The target is dimethyladenosine transferase, or possibly one domain of it: MTVSVIDTGPHQISRSVLVAAPVSDLFAIVADPRRHRELDGSGTVRATVSGPPRLAAGATFSVNMKAFGLPYRITSRVTAFEEDRLIEWRHPVGHRWRWQFSPESNGSTRVTETFDYSGMGRIKATIRYYDLIRAPKANAAGIEATLTQLQARYAPPGPTTT

The starting design is an 86-residue minibinder with three helices: SLAALILYIAMALAKFLIDDYEKRKDDEDEVDEEVKKNVKAMRRIYNLYKAGKLNVKKLSKREKPVYKHLLHLGLITAHILFGANQ

A model of the two together, with the target as the first chain:
Amino acid sequence: MTVSVIDTGPHQISRSVLVAAPVSDLFAIVADPRRHRELDGSGTVRATVSGPPRLAAGATFSVNMKAFGLPYRITSRVTAFEEDRLIEWRHPVGHRWRWQFSPESNGSTRVTETFDYSGMGRIKATIRYYDLIRAPKANAAGIEATLTQLQARYAPPGPTTT
Amino acid sequence: SLAALILYIAMALAKFLIDDYEKRKDDEDEVDEEVKKNVKAMRRIYNLYKAGKLNVKKLSKREKPVYKHLLHLGLITAHILFGANQ
Repeated sequence: MTVSVIDTGPHQISRSVLVAAPVSDLFAIVADPRRHRELDGSGTVRATVSGPPRLAAGATFSVNMKAFGLPYRITSRVTAFEEDRLIEWRHPVGHRWRWQFSPESNGSTRVTETFDYSGMGRIKATIRYYDLIRAPKANAAGIEATLTQLQARYAPPGPTTT
Repeated sequence: SLAALILYIAMALAKFLIDDYEKRKDDEDEVDEEVKKNVKAMRRIYNLYKAGKLNVKKLSKREKPVYKHLLHLGLITAHILFGANQ
């Protein structure tokens, strides 16, 4: 199964996969911030989550994480929410994560995840800084891992399939 | 320590952002007063750090969110540069 590259504009990294699951099942995972650990393609995130049991427009949710042995808390705000179609939230530093869902006639869903750093705060140097440290390349790899894991979760079982 | 490393990265980033702003301010964003205030806050925080006088509890109401923002960026940077791609 192949992760597709999607061009969504400058300072955005988008990837897309076809997942063998109904749109409502996949949307429910992303709309529940406590289930975001199921989306971790790296398998290394330790986190507790606070926030509503389900996201909605304007909601906030917080993730308490460890990085390099240090605890820290990230509070994100939902900036777009359309049932079974779109969820987007903004990180405190200004970049956004966007999930888009498009059902297909065969019962599968096309899932697109975007890292959008086009609107990072009022200091445009932050965009140039992200490019310098290769944040887009690192996040592309993370998105691909996440989408691959999501696709595999719903893949048909058995070595006899192609 | 890891905390000292994250702070070091955050301050190096503050220097980068300040220098980039000063280099480019005549081209576009010098009329954005919020950007000016944030750069001023970053410069004061950086200068306190260089002098060994940075005390987070003594930062102003305007400076504390800027400091937190720099720490977030420092953590992101450390993750990208020293962590496995995730």

On the target, the site includes a strand-and-loop region carrying Phe68, Leu70 and Tyr72, a loop around Val93, and a loop and helix running from Arg122 to Ala135. That last stretch mixes basic side chains with aromatic and aliphatic ones. All structures and binding effects described here are computed predictions, and none has been measured. Each mutant is built on, and compared with, the working design, meaning the best one up to that point.

## Mutant 1: His79 to Arg

Changing binder His79 to Arg leaves predicted affinity about the same. The histidine, on helix 3, has no consistent partner, while the longer arginine reaches target Phe68. That added contact brings no evident benefit, so the starting sequence remains the working design.

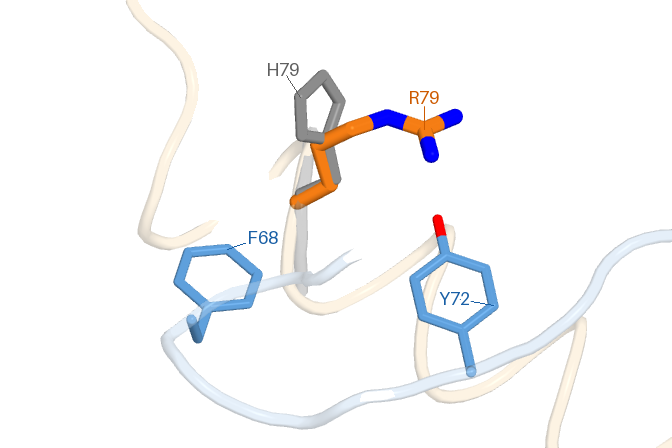
His79 to Arg near target Phe68 and Tyr72, with the old side chain gray, the new one orange and target residues blue. Each close-up shows one of several predicted models, with close polar atoms joined by dashes; the text follows the consensus of the predictions, so the two can differ.

## Mutant 2: His69 to Asp

Substituting His69 to Asp on binder helix 3 gives a better predicted binder. Both residues rest against target Val93, but aspartate adds a salt bridge to target Arg122, and this charge pairing probably explains the gain. Nearby contacts also adjust: binder Asn38 gains a hydrogen bond to the Arg122 backbone, binder Leu17 meets target Ile123, and binder Val35 trades target Arg122 for Lys124. Asp69 is carried forward.

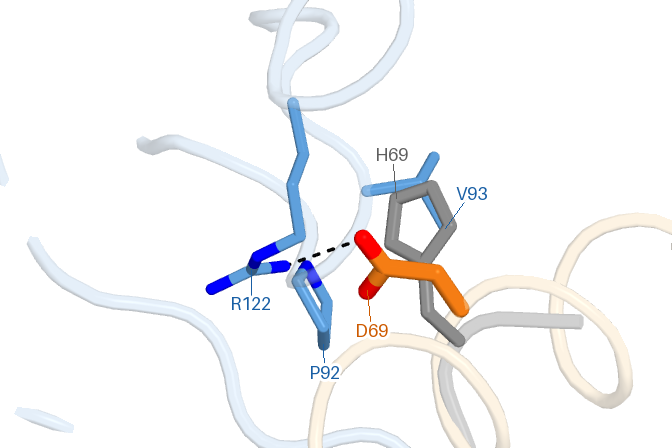
His69 to Asp beside target Pro92, Val93 and Arg122.

## Mutant 3: Asp20 to Asn

With Asp20 to Asn on binder helix 1, predicted affinity falls. Aspartate lies against target Ala125 and forms a salt bridge with target Arg128. Asparagine is similar in size but neutral, and it only grazes those residues, suggesting that the charge matters. Binder His72 also loses its hydrogen bond and packing with target Tyr72, which may contribute. Asp20 stays.

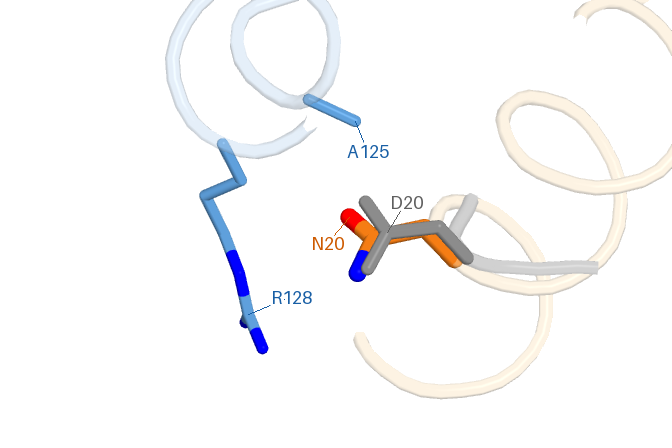
Asp20 to Asn with target Ala125 and Arg128.

## Mutant 4: Asp20 to Ser and His72 to Asn

Combining Asp20 to Ser with His72 to Asn makes a far poorer predicted binder. Serine offers target Arg128 a hydrogen bond in place of the salt bridge. On binder helix 3, His72 hydrogen-bonds to target Tyr72 and nestles against target His91, Pro92 and Val93, whereas asparagine keeps only the Val93 contact. Either loss could be costly, and this mutant cannot separate them. Neither substitution is kept.

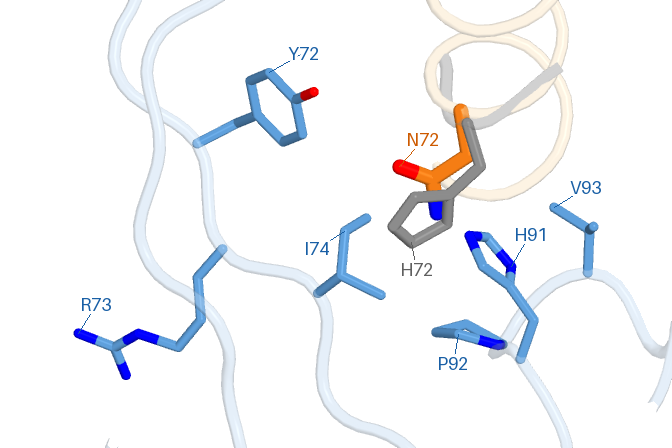
His72 to Asn among target Tyr72, Ile74, His91, Pro92 and Val93.

## Mutant 5: Asn38 to Leu and Asp69 to Glu

The binder carrying Asn38 to Leu and Asp69 to Glu scores below the working design. Leucine, on helix 2, touches target Arg122 and Ile123 but cannot make asparagine's hydrogen bond to the Arg122 backbone. Glutamate preserves the Arg122 salt bridge while losing contact with target Val93. Keeping the charge pair is evidently not enough here, though either substitution could be responsible. Both are dropped.

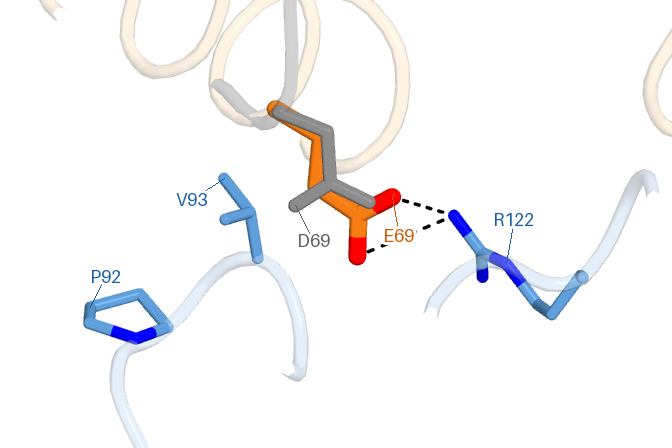
Asp69 to Glu next to target Pro92, Val93 and Arg122.

## Mutant 6: Leu13 to His

Leu13 to His, on binder helix 1, is expected to reduce affinity. Leucine leans on target Tyr129, and histidine keeps that contact while adding a hydrogen bond to it. Taking a polar ring out of water may cost more than the new bond returns. The working design is unchanged.

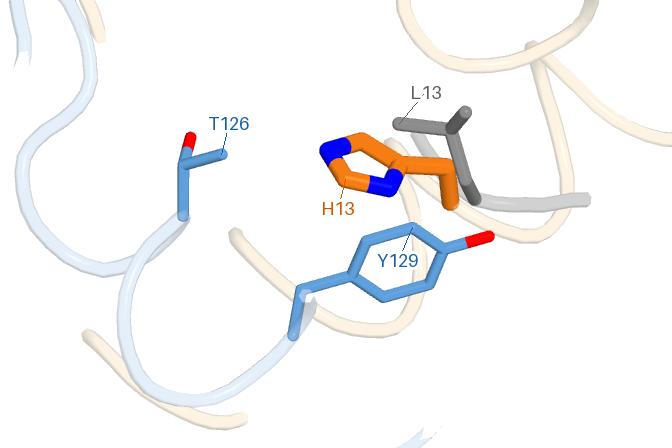
Leu13 to His alongside target Thr126 and Tyr129.

## Mutant 7: Val35 to Asn

When binder Val35 changes to Asn, predicted affinity rises sharply. Valine, on helix 2, simply sits against target Lys124. Asparagine holds that contact and also hydrogen-bonds to the Lys124 backbone. The likely advantage is that an amide can satisfy a main-chain polar group, which a hydrocarbon side chain cannot. Asn35 joins Asp69 in the working design.

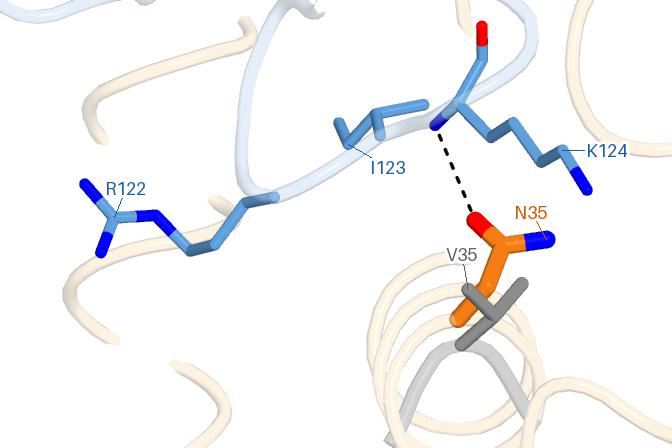
Val35 to Asn facing target Arg122, Ile123 and Lys124.

## Mutant 8: Thr77 to Met

Thr77 to Met, on binder helix 3, is disfavored by the calculation. Threonine hydrogen-bonds to target Tyr129 and touches target Ile133. Methionine contacts both but lacks the hydroxyl, and Tyr129 bonds to the backbone of binder Leu73 instead. Binder Phe16 and Asp20 also lose their packing against target Arg128, so the longer side chain may disturb the surrounding fit. Thr77 is retained.

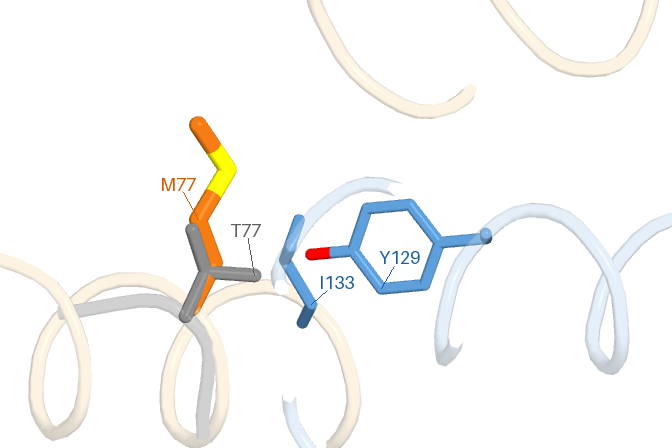
Thr77 to Met with target Tyr129 and Ile133.

## Mutant 9: Leu73 to Tyr

Taking binder Leu73 to Tyr lowers predicted affinity greatly. Leucine fits among target Val93, Thr126 and Tyr130. Tyrosine keeps those neighbors and adds a hydrogen bond to the Val93 backbone, while binder Phe16 loses target Arg128. These contacts do not account for so large a drop, although the rigid ring may be too bulky for the space. Leu73 stays.

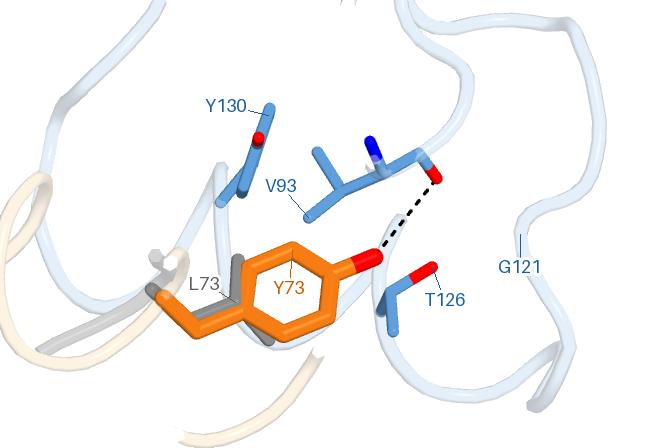
Leu73 to Tyr amid target Val93, Gly121, Thr126 and Tyr130.

## Mutant 10: Asn85 to Gln

The Asn85 to Gln mutant scores about level with the working design. Asparagine, in the binder's C-terminal tail, only brushes target Ser42, and glutamine finds no lasting partner. A conservative change at such a peripheral position would be expected to matter little, and it is not adopted.

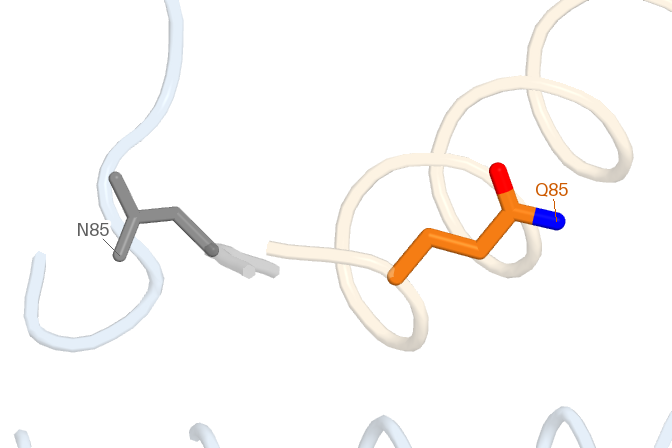
Asn85 to Gln, with the old binder superimposed on the new pose and no target residue near enough to draw.

## Mutant 11: Asn38 to Asp and Phe82 to Tyr

Together, binder Asn38 to Asp and Phe82 to Tyr are strongly disfavored by the calculation. Aspartate gains a salt bridge to target Arg122 but gives up the hydrogen bond to its backbone, and binder Asn35 loses its bond to the target Lys124 backbone. At position 82, a faint contact with target Phe68 disappears. The lost backbone bonds are a plausible cause, but neither substitution is tested alone. Both are left out.

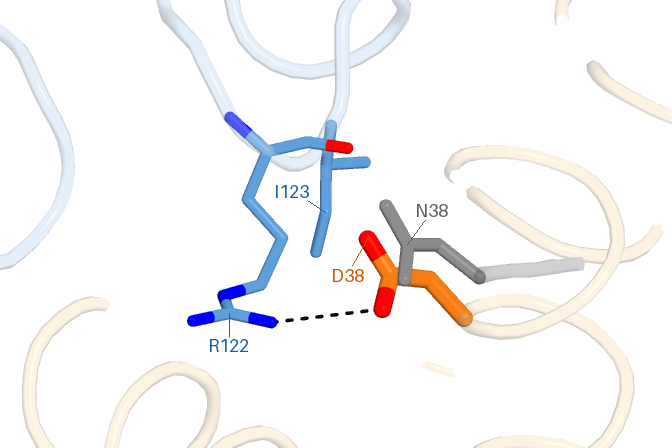
Asn38 to Asp beside target Arg122 and Ile123.

## Mutant 12: Asp69 to Trp

Asp69 to Trp yields a poorer predicted binder. The indole spreads over target Val93, Arg122, Ile123 and Thr126 and hydrogen-bonds to the Val93 backbone. However, aspartate's salt bridge to Arg122 is gone, as is the bond from binder Asn35 to the target Lys124 backbone. Broader contact apparently fails to make up for those polar interactions, and Asp69 remains.

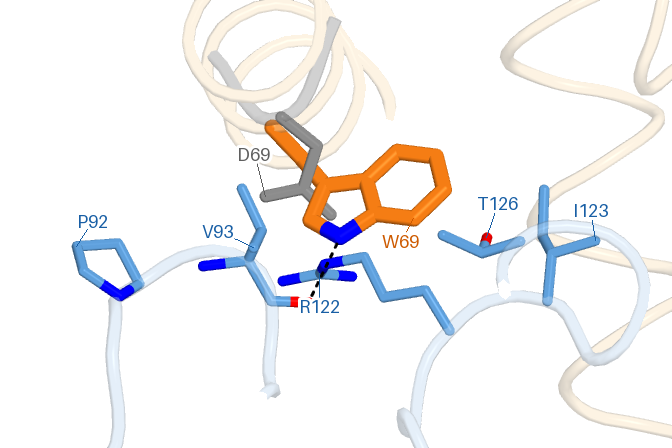
Asp69 to Trp with target Val93, Arg122, Ile123 and Thr126.

## Mutant 13: Leu13 to Val

Shortening binder Leu13 to Val is expected to enhance affinity. Valine touches target Tyr129 just as leucine does, and elsewhere binder Phe16 and Thr77 lose contact with target Arg128 and Ile133, respectively. The contacts therefore leave the gain unexplained. Read alongside the histidine mutant, it suggests that a compact nonpolar residue suits this spot. Val13 enters the working design.

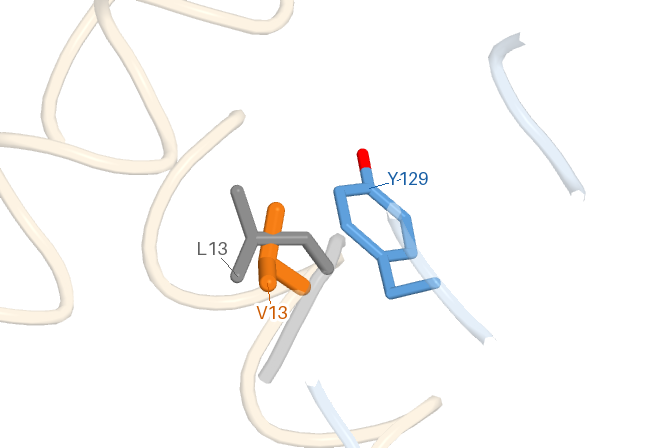
Leu13 to Val next to target Tyr129.

## Mutant 14: His72 to Asn and Leu75 to Pro

Pairing His72 to Asn with Leu75 to Pro on binder helix 3 makes predicted affinity fall steeply. Asparagine loses the hydrogen bond to target Tyr72 and only skims target His91, Pro92 and Val93. Proline keeps leucine's contact with target Tyr72 but loses Phe68, and the binder shifts on the target. Proline lacks a backbone NH and may distort the helix, but Asn72 also appears in the much poorer mutant 4, so both are suspect. Neither is kept.

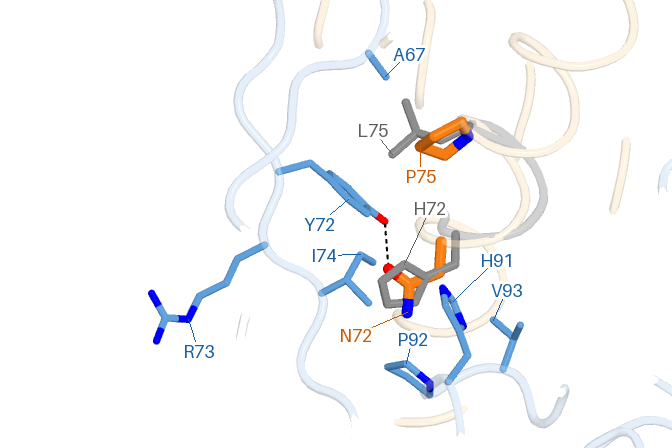
His72 to Asn and Leu75 to Pro near target Ala67, Tyr72, Ile74, His91, Pro92 and Val93.

## Mutant 15: Ile76 to Lys

With Ile76 to Lys, the binder scores below the working design. Isoleucine sits loosely among target His91, Val93, His95, Tyr130 and Ile133, while lysine reaches out to hydrogen-bond with target Asn139. Placing a charge in these fairly nonpolar surroundings probably outweighs that bond. Ile76 is retained.

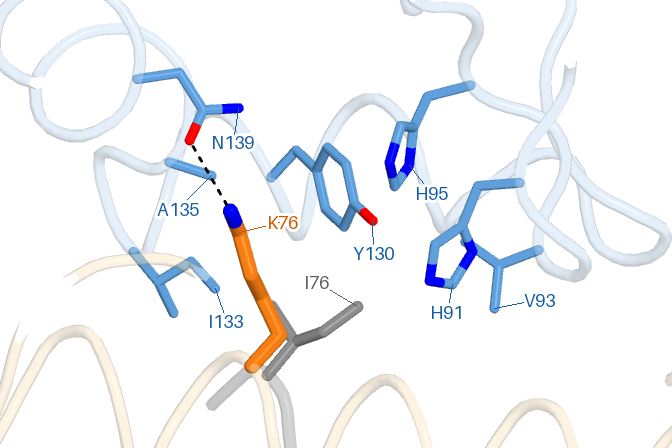
Ile76 to Lys among target His91, Val93, His95, Tyr130, Ile133 and Asn139.

## Mutant 16: Ala78 to Leu

Enlarging binder Ala78 to Leu makes no clear difference to predicted affinity. Either side chain meets target Phe68, and binder Phe16 regains contact with target Arg128 in the mutant. The extra bulk seems to be tolerated without being useful, so the working design keeps alanine.

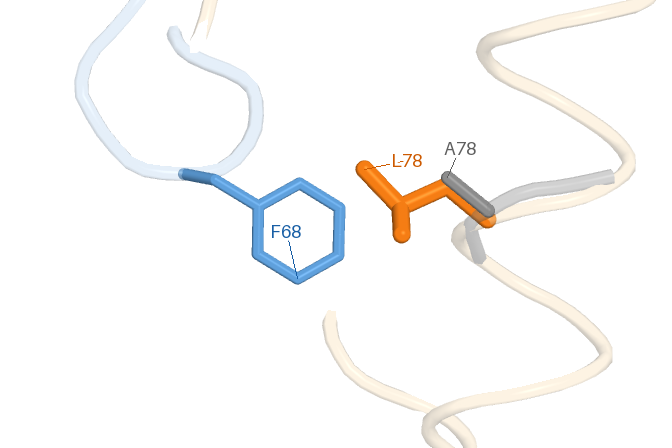
Ala78 to Leu beside target Phe68.

## Mutant 17: Met42 to Trp

Met42 to Trp, on binder helix 2, reduces predicted affinity. Both residues contact target Ile123, but with tryptophan present, binder Leu17 no longer does, and binder Asp32 loses a salt bridge to target Lys124. Although some contacts are gained elsewhere, the large ring may crowd this part of the interface. The substitution is discarded.

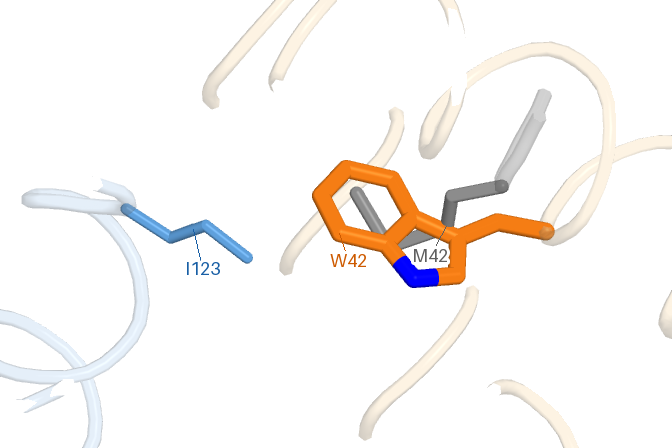
Met42 to Trp with target Ile123.

## Mutant 18: Leu2 to Ala and Met42 to Ala

The binder with Leu2 to Ala and Met42 to Ala scores above the working design. Ala2 still touches target Phe68, now joined by binder Leu5. Ala42 hardly reaches target Ile123, but binder Asn38 picks up that contact. Smaller side chains may let their neighbors settle closer, which would agree with the tryptophan result, though neither substitution can be credited alone. Both are carried forward.

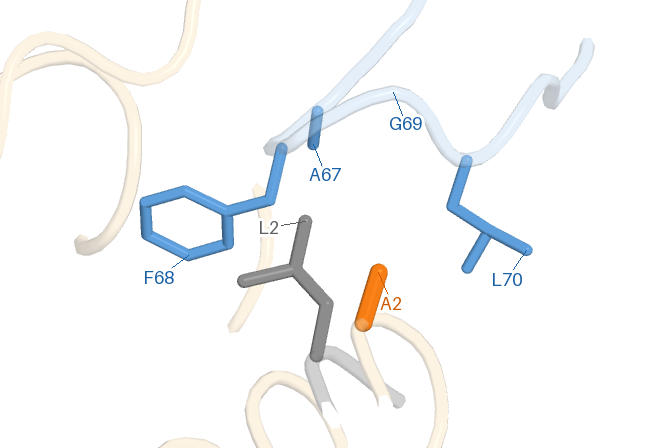
Leu2 to Ala near target Ala67, Phe68, Gly69 and Leu70.

## The final design

Mutant 18 is the best design overall. It combines Leu2 to Ala, Leu13 to Val, Val35 to Asn, Met42 to Ala and His69 to Asp. It is a far better predicted binder than the start, and its interface is modelled with confidence.

Final sequence: SAAALILYIAMAVAKFLIDDYEKRKDDEDEVDEENKKNVKAARRIYNLYKAGKLNVKKLSKREKPVYKDLLHLGLITAHILFGANQ

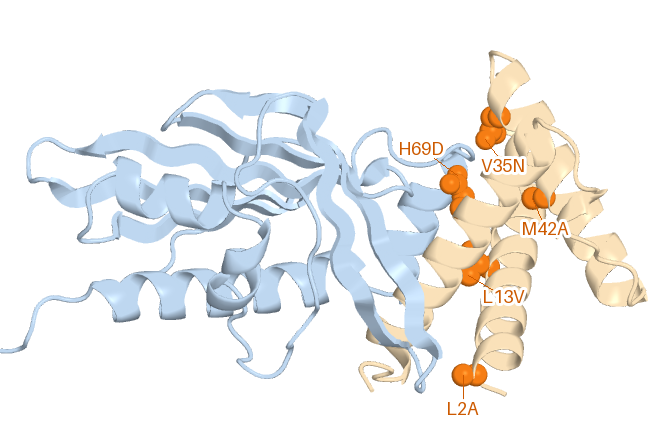
The final complex, with the target pale blue, the binder pale orange and side chains that differ from the start shown as orange spheres.

## What this target wants

The predictions favor short polar side chains along the target's basic stretch. Binder Asp69 and Asp20 pair with target Arg122 and Arg128, respectively, while binder Asn35 and Asn38 hydrogen-bond to the backbone of target Lys124 and Arg122. Asn35 gives the largest predicted gain of any single substitution. The case for Asn38 is less direct, since it is only ever changed alongside another residue.

Around target Val93, Tyr129, Tyr130 and Ile133, the calculation prefers modest size and mostly nonpolar character: valine at binder position 13, leucine at 73 and isoleucine at 76, with threonine at 77 supplying a hydroxyl to target Tyr129. Paired substitutions also support keeping binder His72 and Leu75 and using alanine at positions 2 and 42. The changes tried at binder positions 78, 79 and 85 make little predicted difference.

The predictions argue against large aromatics at binder positions 42, 69 and 73, histidine at 13, lysine at 76, methionine at 77, removing the charge at 20 and, probably, proline within helix 3. Several disfavored mutants gain a hydrogen bond or salt bridge, so a new polar contact appears to help only when the side chain also fits its surroundings and preserves the key bonds nearby.